# Fitting a minibinder to a chagasin-domain protein

Let's begin with the surface the binder covered: a short helical turn carrying a proline and threonines, an arginine on a nearby strand, and a loop presenting another arginine, a proline and a tryptophan. It belongs to our target, a proteinase inhibitor I42 chagasin domain-containing protein from Pseudonocardiaceae.

The target: MFVQLAQSDAGAATELRVGDTVELRLPETPTTGYRWRWRLPEGVRLVADEHIAPFSAEEDHPQGGREASGAGPPGMGGVRRLALEITGAGRHLLEADLARPWEGEPRRSLSFVLTTVRDYAK

The starting binder, 70 residues long: GETLKEIISNFLDNGDIGNPEAIIKFKKKILKLAKTEKQKEKIKEIFKKYFKYYDIDFAEFYEKVKEVLQ

A model of the two together, with the target as the first chain:
Amino acid sequence: MFVQLAQSDAGAATELRVGDTVELRLPETPTTGYRWRWRLPEGVRLVADEHIAPFSAEEDHPQGGREASGAGPPGMGGVRRLALEITGAGRHLLEADLARPWEGEPRRSLSFVLTTVRDYAK
Amino acid sequence: GETLKEIISNFLDNGDIGNPEAIIKFKKKILKLAKTEKQKEKIKEIFKKYFKYYDIDFAEFYEKVKEVLQ
């Protein structure tokens, strides 16, 4: 089963089954220096971890194959996408910190409780 | 003088990314931290790579510059 999580799911438990795919999308603006840092629990496998910009790269690259787009203003936001496969039963904690690597404290911290049950045959 | 952390924090917190004159000053400040011409050349390459587009990842930029200066 495919399960989507958003920022509003932080602090609450999400019921999952082994074999589920979980996707988390969080706002992220790398031009500010802030990036999400994950602490992945046991019972998950990383499938994807990527930043999705709100627009394509500025330059037209005929040989590169990227679509040309206009440059966005500085500070334009994007989305950080985390995709996980659920591999183990139990109660697991996915943690996310929004931080700059040169600063000691994160700007924001979120926790997602993953309650994974095993799907038993009849 | 200013540390790498202070130079980058001030640049970002002041919103200087939208100001071409501030970008020039920012580059000069970081180049002053380099102790060798080889380090300066590597830092110039980092600027060329990251400052081509408006979607600069400053966390990654910081780590690359820090690695050169170590």

Every structure, and every verdict on whether a mutation helped, hurt or preserved binding, was computed rather than measured.

At the outset, the binder's first helix met target R100 and W102, while its fourth helix and the preceding loop met target P30, T31, R35, P101 and W102. Each variant mutated the best binder so far, which I'll call the incumbent.

## K5P, I56V and F58M

With K5P, I56V and F58M in place, predicted binding was much stronger than at the start. Proline in helix 1 still touched target W102. Valine in the loop and methionine in helix 4 kept their backbone hydrogen bonds to target T31 and P30, respectively, while binder D57 lost some packing against target R35. Such similar contacts left the gain unexplained. All three mutations were carried forward.

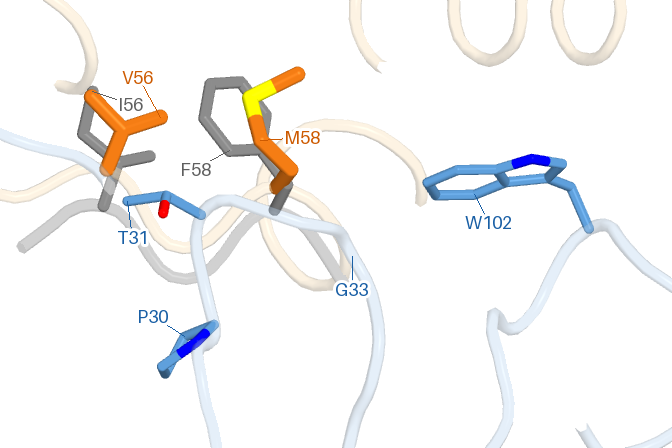
F58M and I56V beside target P30, T31 and W102, with old side chains gray, new ones orange and target residues blue. Only one of the repeated predictions is pictured each time, with dashes for its possible hydrogen bonds; the description keeps to bonds found in a majority of the models.

## L12Y, D13Y and D57H

One would have expected this variant to bind far more weakly than the incumbent. It could not be placed reliably on the target. Binder L12 had rested against target T32, R100 and W102, and the aspartates had paired with target R100 and R35. Removing both negative charges plausibly hurt, as might tyrosine's bulk.

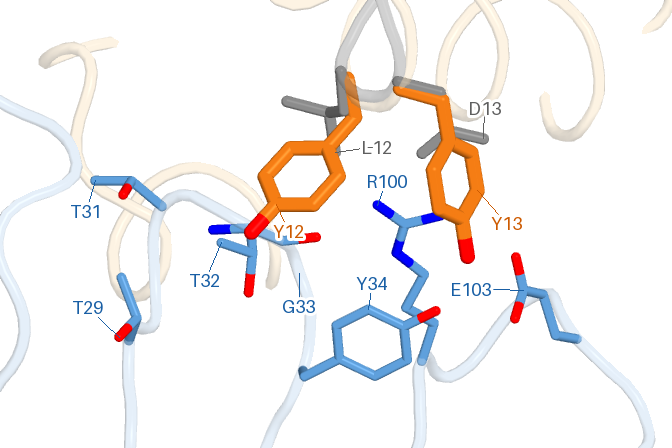
L12Y and D13Y overlaid on the earlier pose, near target T32, R100 and E103.

## D55N

Taken alone, D55N might well have bound as tightly as the incumbent, the prediction said. This loop aspartate had no steady partner, and asparagine only grazed target T31, so the charge seemed dispensable. The incumbent stayed.

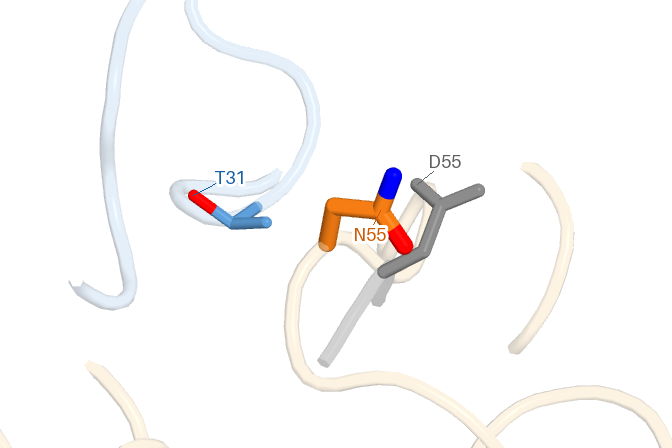
D55N beside target T31.

## Y54F

For Y54F, the modelled interface bound no differently. The loop tyrosine had leaned on target P73 and P74, and phenylalanine kept only the latter. The hydroxyl apparently mattered little, and the mutation was not kept.

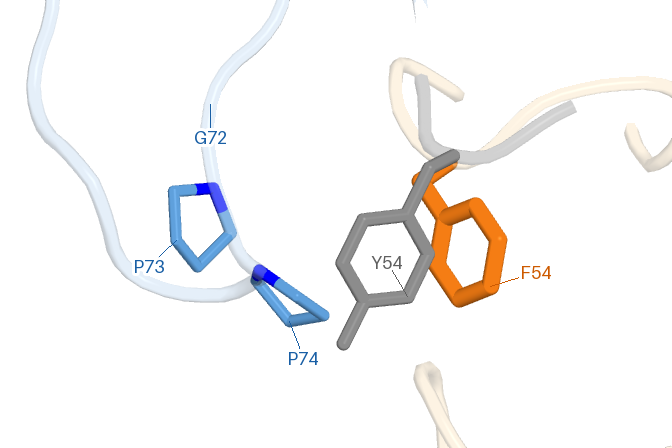
Y54F beside target G72, P73 and P74.

## P5I, S9H and M58Y

This variant's predicted binding fell far short of the incumbent's, and its placement was uncertain. Binder P5 had touched target W102, and binder S9 had hydrogen-bonded to it, while the methionine lay against target T31. Rings at 9 and 58 may have been hard to accommodate, but I can't separate the three mutations.

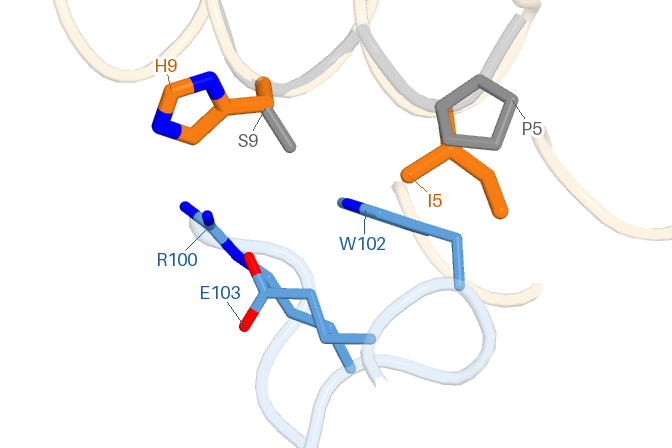
S9H and P5I overlaid on the earlier pose, near target R100, W102 and E103.

## P5V, M58L and A59F

This variant was predicted to lose a great deal of affinity. Positions 5 and 58 kept their partners. But where A59 in helix 4 had touched only target P101, phenylalanine also reached target G33, R35, R37 and R100. The binder shifted, losing its S9 hydrogen bond and D13 salt bridge. My inference is that the ring levered it out of position.

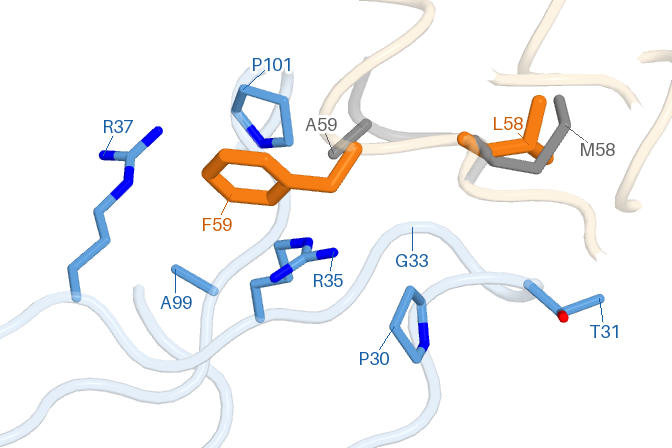
A59F and M58L among target P30, T31, R35, R37 and P101.

## I8L

With I8L in place, computed binding was stronger than for the incumbent. Both isomers packed against target W102 from helix 1, but leucine, branching farther from the backbone, may have fitted the indole better. Binder S9 gained a hydrogen bond to target E103, although binder D13 came near that like charge and binder Y54 stopped packing against target P74. I8L joined the incumbent.

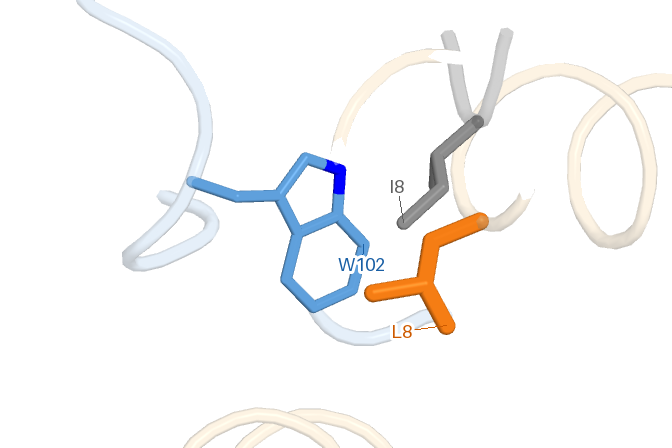
I8L beside target W102.

## S9L, L12Q and N19D

One would have expected much weaker binding from this variant, for which no trustworthy pose emerged. Leucine at 9 could not supply serine's hydrogen bonds to target W102 and E103, and glutamine made a hydrophobic contact position polar. Those seemed likelier causes than the change at loop residue N19, which had no regular partner.

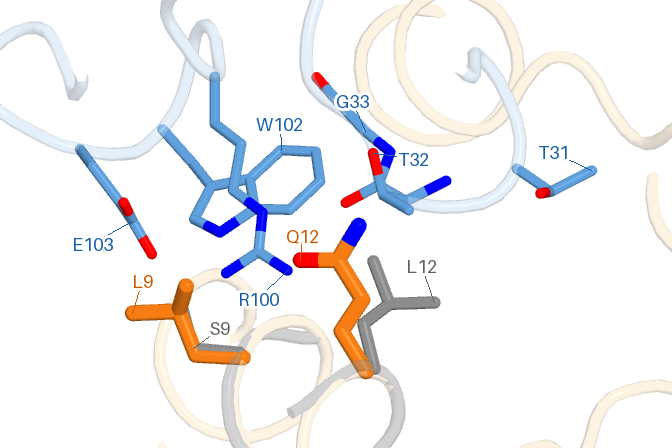
L12Q and S9L overlaid on the earlier pose, near target R100, W102 and E103.

## P5K, D55S and A59V

By the prediction, this variant might well have bound far less tightly than the incumbent. The restored lysine still touched target W102, and position 55 stayed peripheral. Notice, though, that valine at 59 reached target G33 and R35, as phenylalanine had. That suggested crowding, although losing the proline may also have contributed.

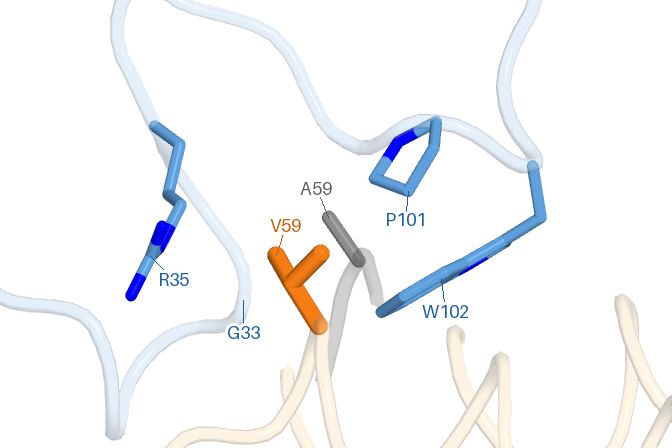
A59V among target G33, R35, P101 and W102.

## E2M

For E2M, the computed interface bound about as well as before. Neither side chain at this loop position made lasting contact with the target, which probably explains it. The glutamate stayed.

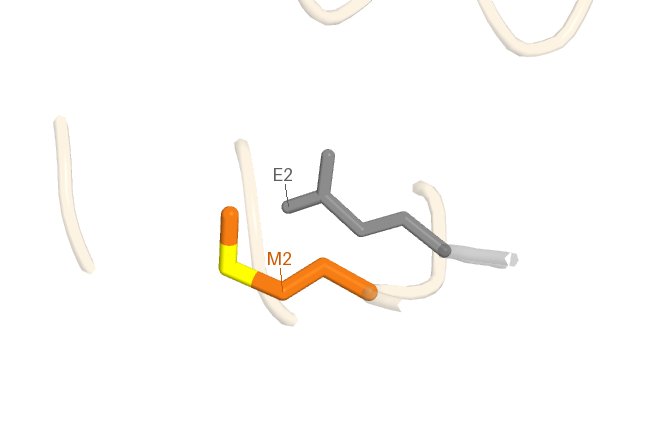
E2M, with no target residue close enough to draw.

## L8P, L12Q and Y62F

This variant's modelled binding badly underperformed the incumbent's, with no dependable pose to inspect. All three original side chains had packed against target W102. Proline at 8 could have disrupted helix 1, and glutamine at 12 could have weakened the hydrophobic patch. The effect of removing the hydroxyl at 62 remained unknown.

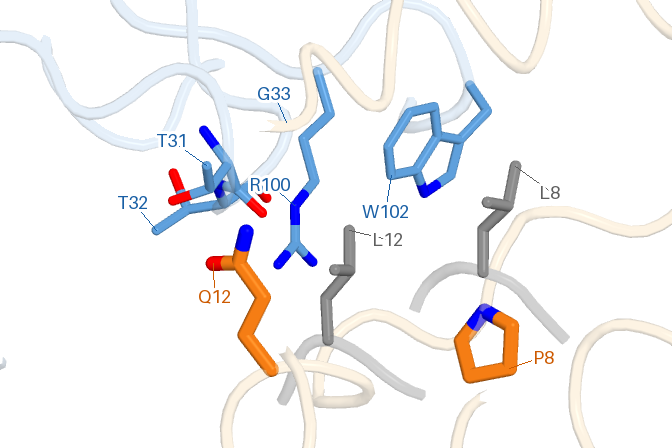
L12Q and L8P overlaid on the earlier pose, near target T32, R100 and W102.

## L12V, I17V and Y54G

This variant was predicted to keep roughly the incumbent's affinity. Valine at 12 traded target R100 and W102 for target T32, loop position 17 stayed against target T31, and position 54 only brushed the surface either way. Smaller nonpolar residues thus seemed acceptable in this combination, but none was adopted.

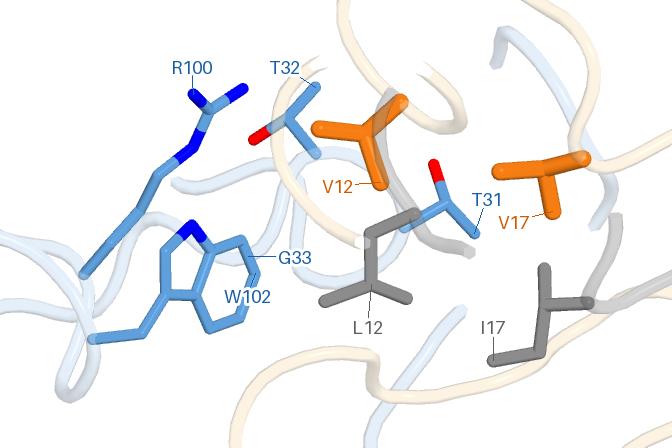
L12V and I17V among target T31, T32, R100 and W102.

## Y54N, D57S and A59S

With these mutations in place, predicted binding was weaker than for the incumbent. Serine at 59 still met target P101, and position 54 remained marginal. The clearest change was at loop position 57, where serine gave up the salt bridge to target R35 and the packing against target P30. I suspect that loss most, though it was not isolated.

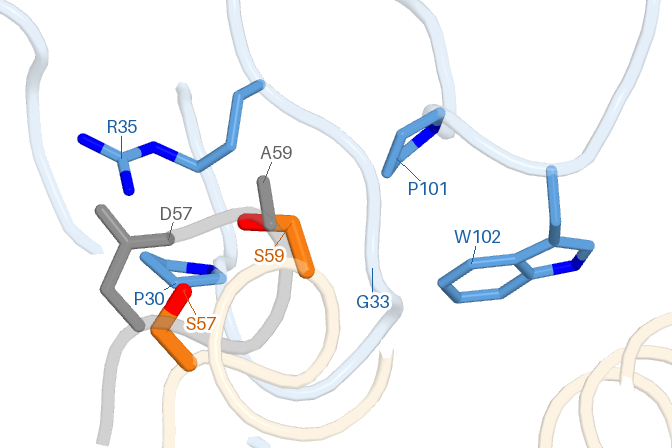
A59S and D57S beside target P30, R35 and P101.

## D55K, M58I and Y62V

One would have expected this variant to bind much more weakly. The binder moved, with isoleucine at 58 picking up target G33 and W102 and lysine at 55 only skimming the surface. Binder Y62, in helix 4, had spanned target P101 and W102, whereas valine reached just the tryptophan. Either helix mutation could have disturbed the fit.

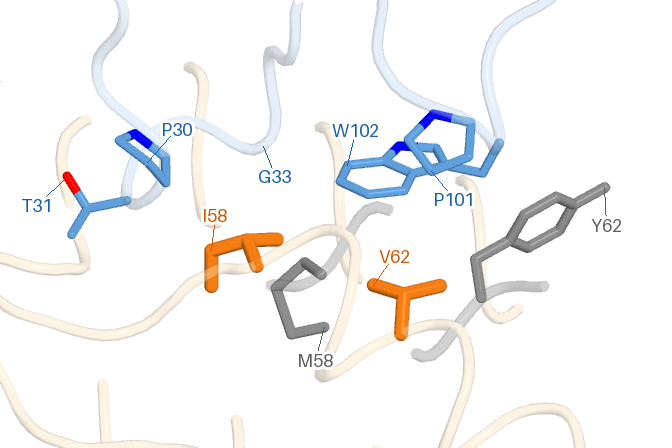
M58I and Y62V among target P30, T31, P101 and W102.

## L8H, A59I and Y62Q

As modelled, this variant might well have bound far less tightly, and its position was unresolved. Two binder residues packed against target W102 became more polar, while the alanine against target P101 grew. Poorer hydrophobic packing and crowding were both reasonable explanations.

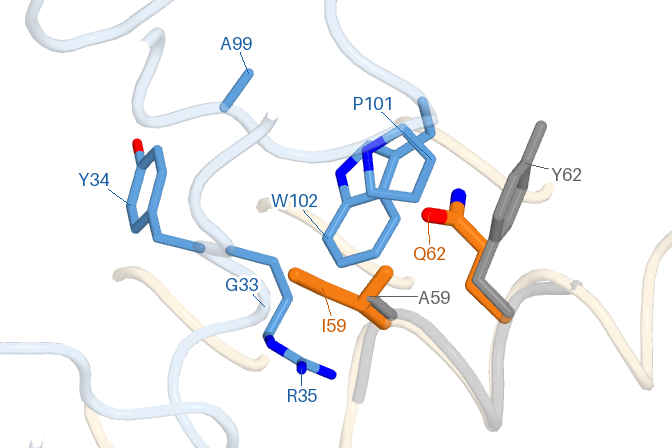
A59I and Y62Q overlaid on the earlier pose, near target R35, P101 and W102.

## P5D, L8M and V56N

For this variant, the predicted interface bound about the same. Aspartate and methionine both kept contact with target W102. Asparagine at 56 exchanged the backbone hydrogen bond with target T31 for a bond to the backbone of target G70, perhaps compensating, and binder L12 let go of target R100. The incumbent stood.

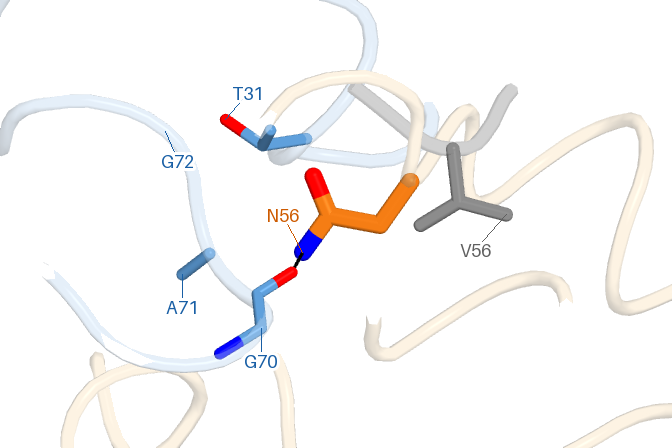
V56N beside target T31, G70, A71 and G72.

## M58I

The M58I variant's computed binding underperformed the incumbent's. Isoleucine kept the backbone bond to target P30 and the packing against target T31, and added target G33 and W102. So more contact did not help, perhaps because branching near the backbone fitted less well than flexible methionine. The milder loss here suggested that Y62V or D55K had added to the earlier damage.

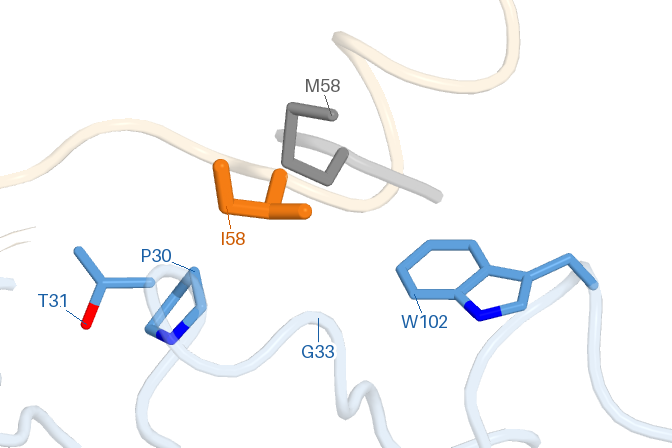
M58I among target P30, T31, G33 and W102.

## P5G, L8F and M58R

This variant was expected to lose affinity heavily. Glycine scarcely reached target W102, though phenylalanine packed against it. Arginine added a hydrogen bond to the backbone of target T31 and contact with target T32, while binder I17 lost its hold on target T31. Burying a charge may have cost more than the new bond returned, but any of the three could have hurt.

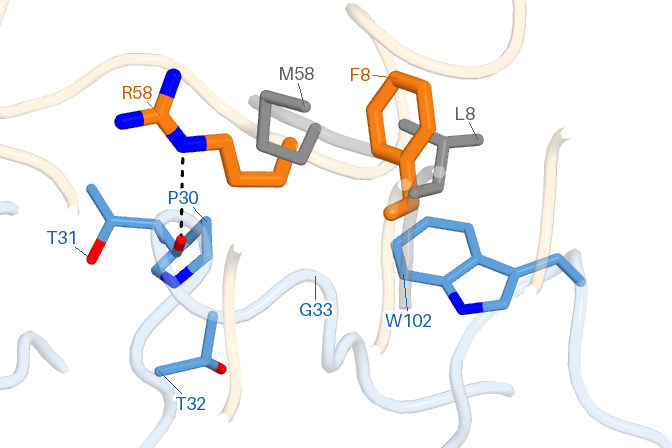
M58R and L8F among target P30, T31, T32 and W102.

## K5P, I8L, I56V and F58M together

The best design overall was the incumbent established by I8L, carrying these four mutations. It was predicted to bind far better than the start, with a confidently modelled interface.

Its sequence: GETLPEILSNFLDNGDIGNPEAIIKFKKKILKLAKTEKQKEKIKEIFKKYFKYYDVDMAEFYEKVKEVLQ

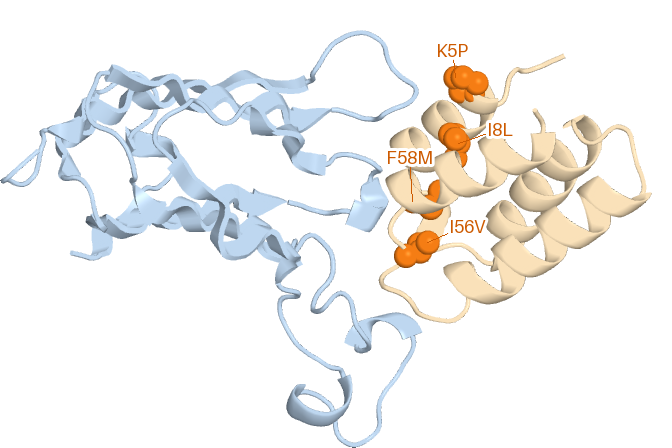
The whole final complex, with the target pale blue, the binder pale orange and side chains that differ from the start as orange spheres.

So what did this target want? Around target W102, the predictions favored a largely hydrophobic cradle: leucine at binder position 8, an aliphatic residue at 12, and tyrosine at 62, which also covered target P101. Proline at 5 belonged to the best design, but its own contribution was never isolated, and a variant with aspartate there and methionine at 8 held level.

Against target P30 and T31, they favored methionine at binder position 58, anchored by its backbone hydrogen bond, followed by a small alanine at 59 against target P101. They also favored keeping the polar pairings: binder S9 with target W102 and E103, binder D13 with target R100, and binder D57 with target R35. Binder positions 2, 54 and 55 tolerated the single mutations tried.

What the predictions argued against was isoleucine at 58 and, less certainly because the mutations came in groups, bulk at 59, arginine at 58, glutamine at 12, replacing the tyrosine at 62, and removing the aspartates that faced the target's arginines.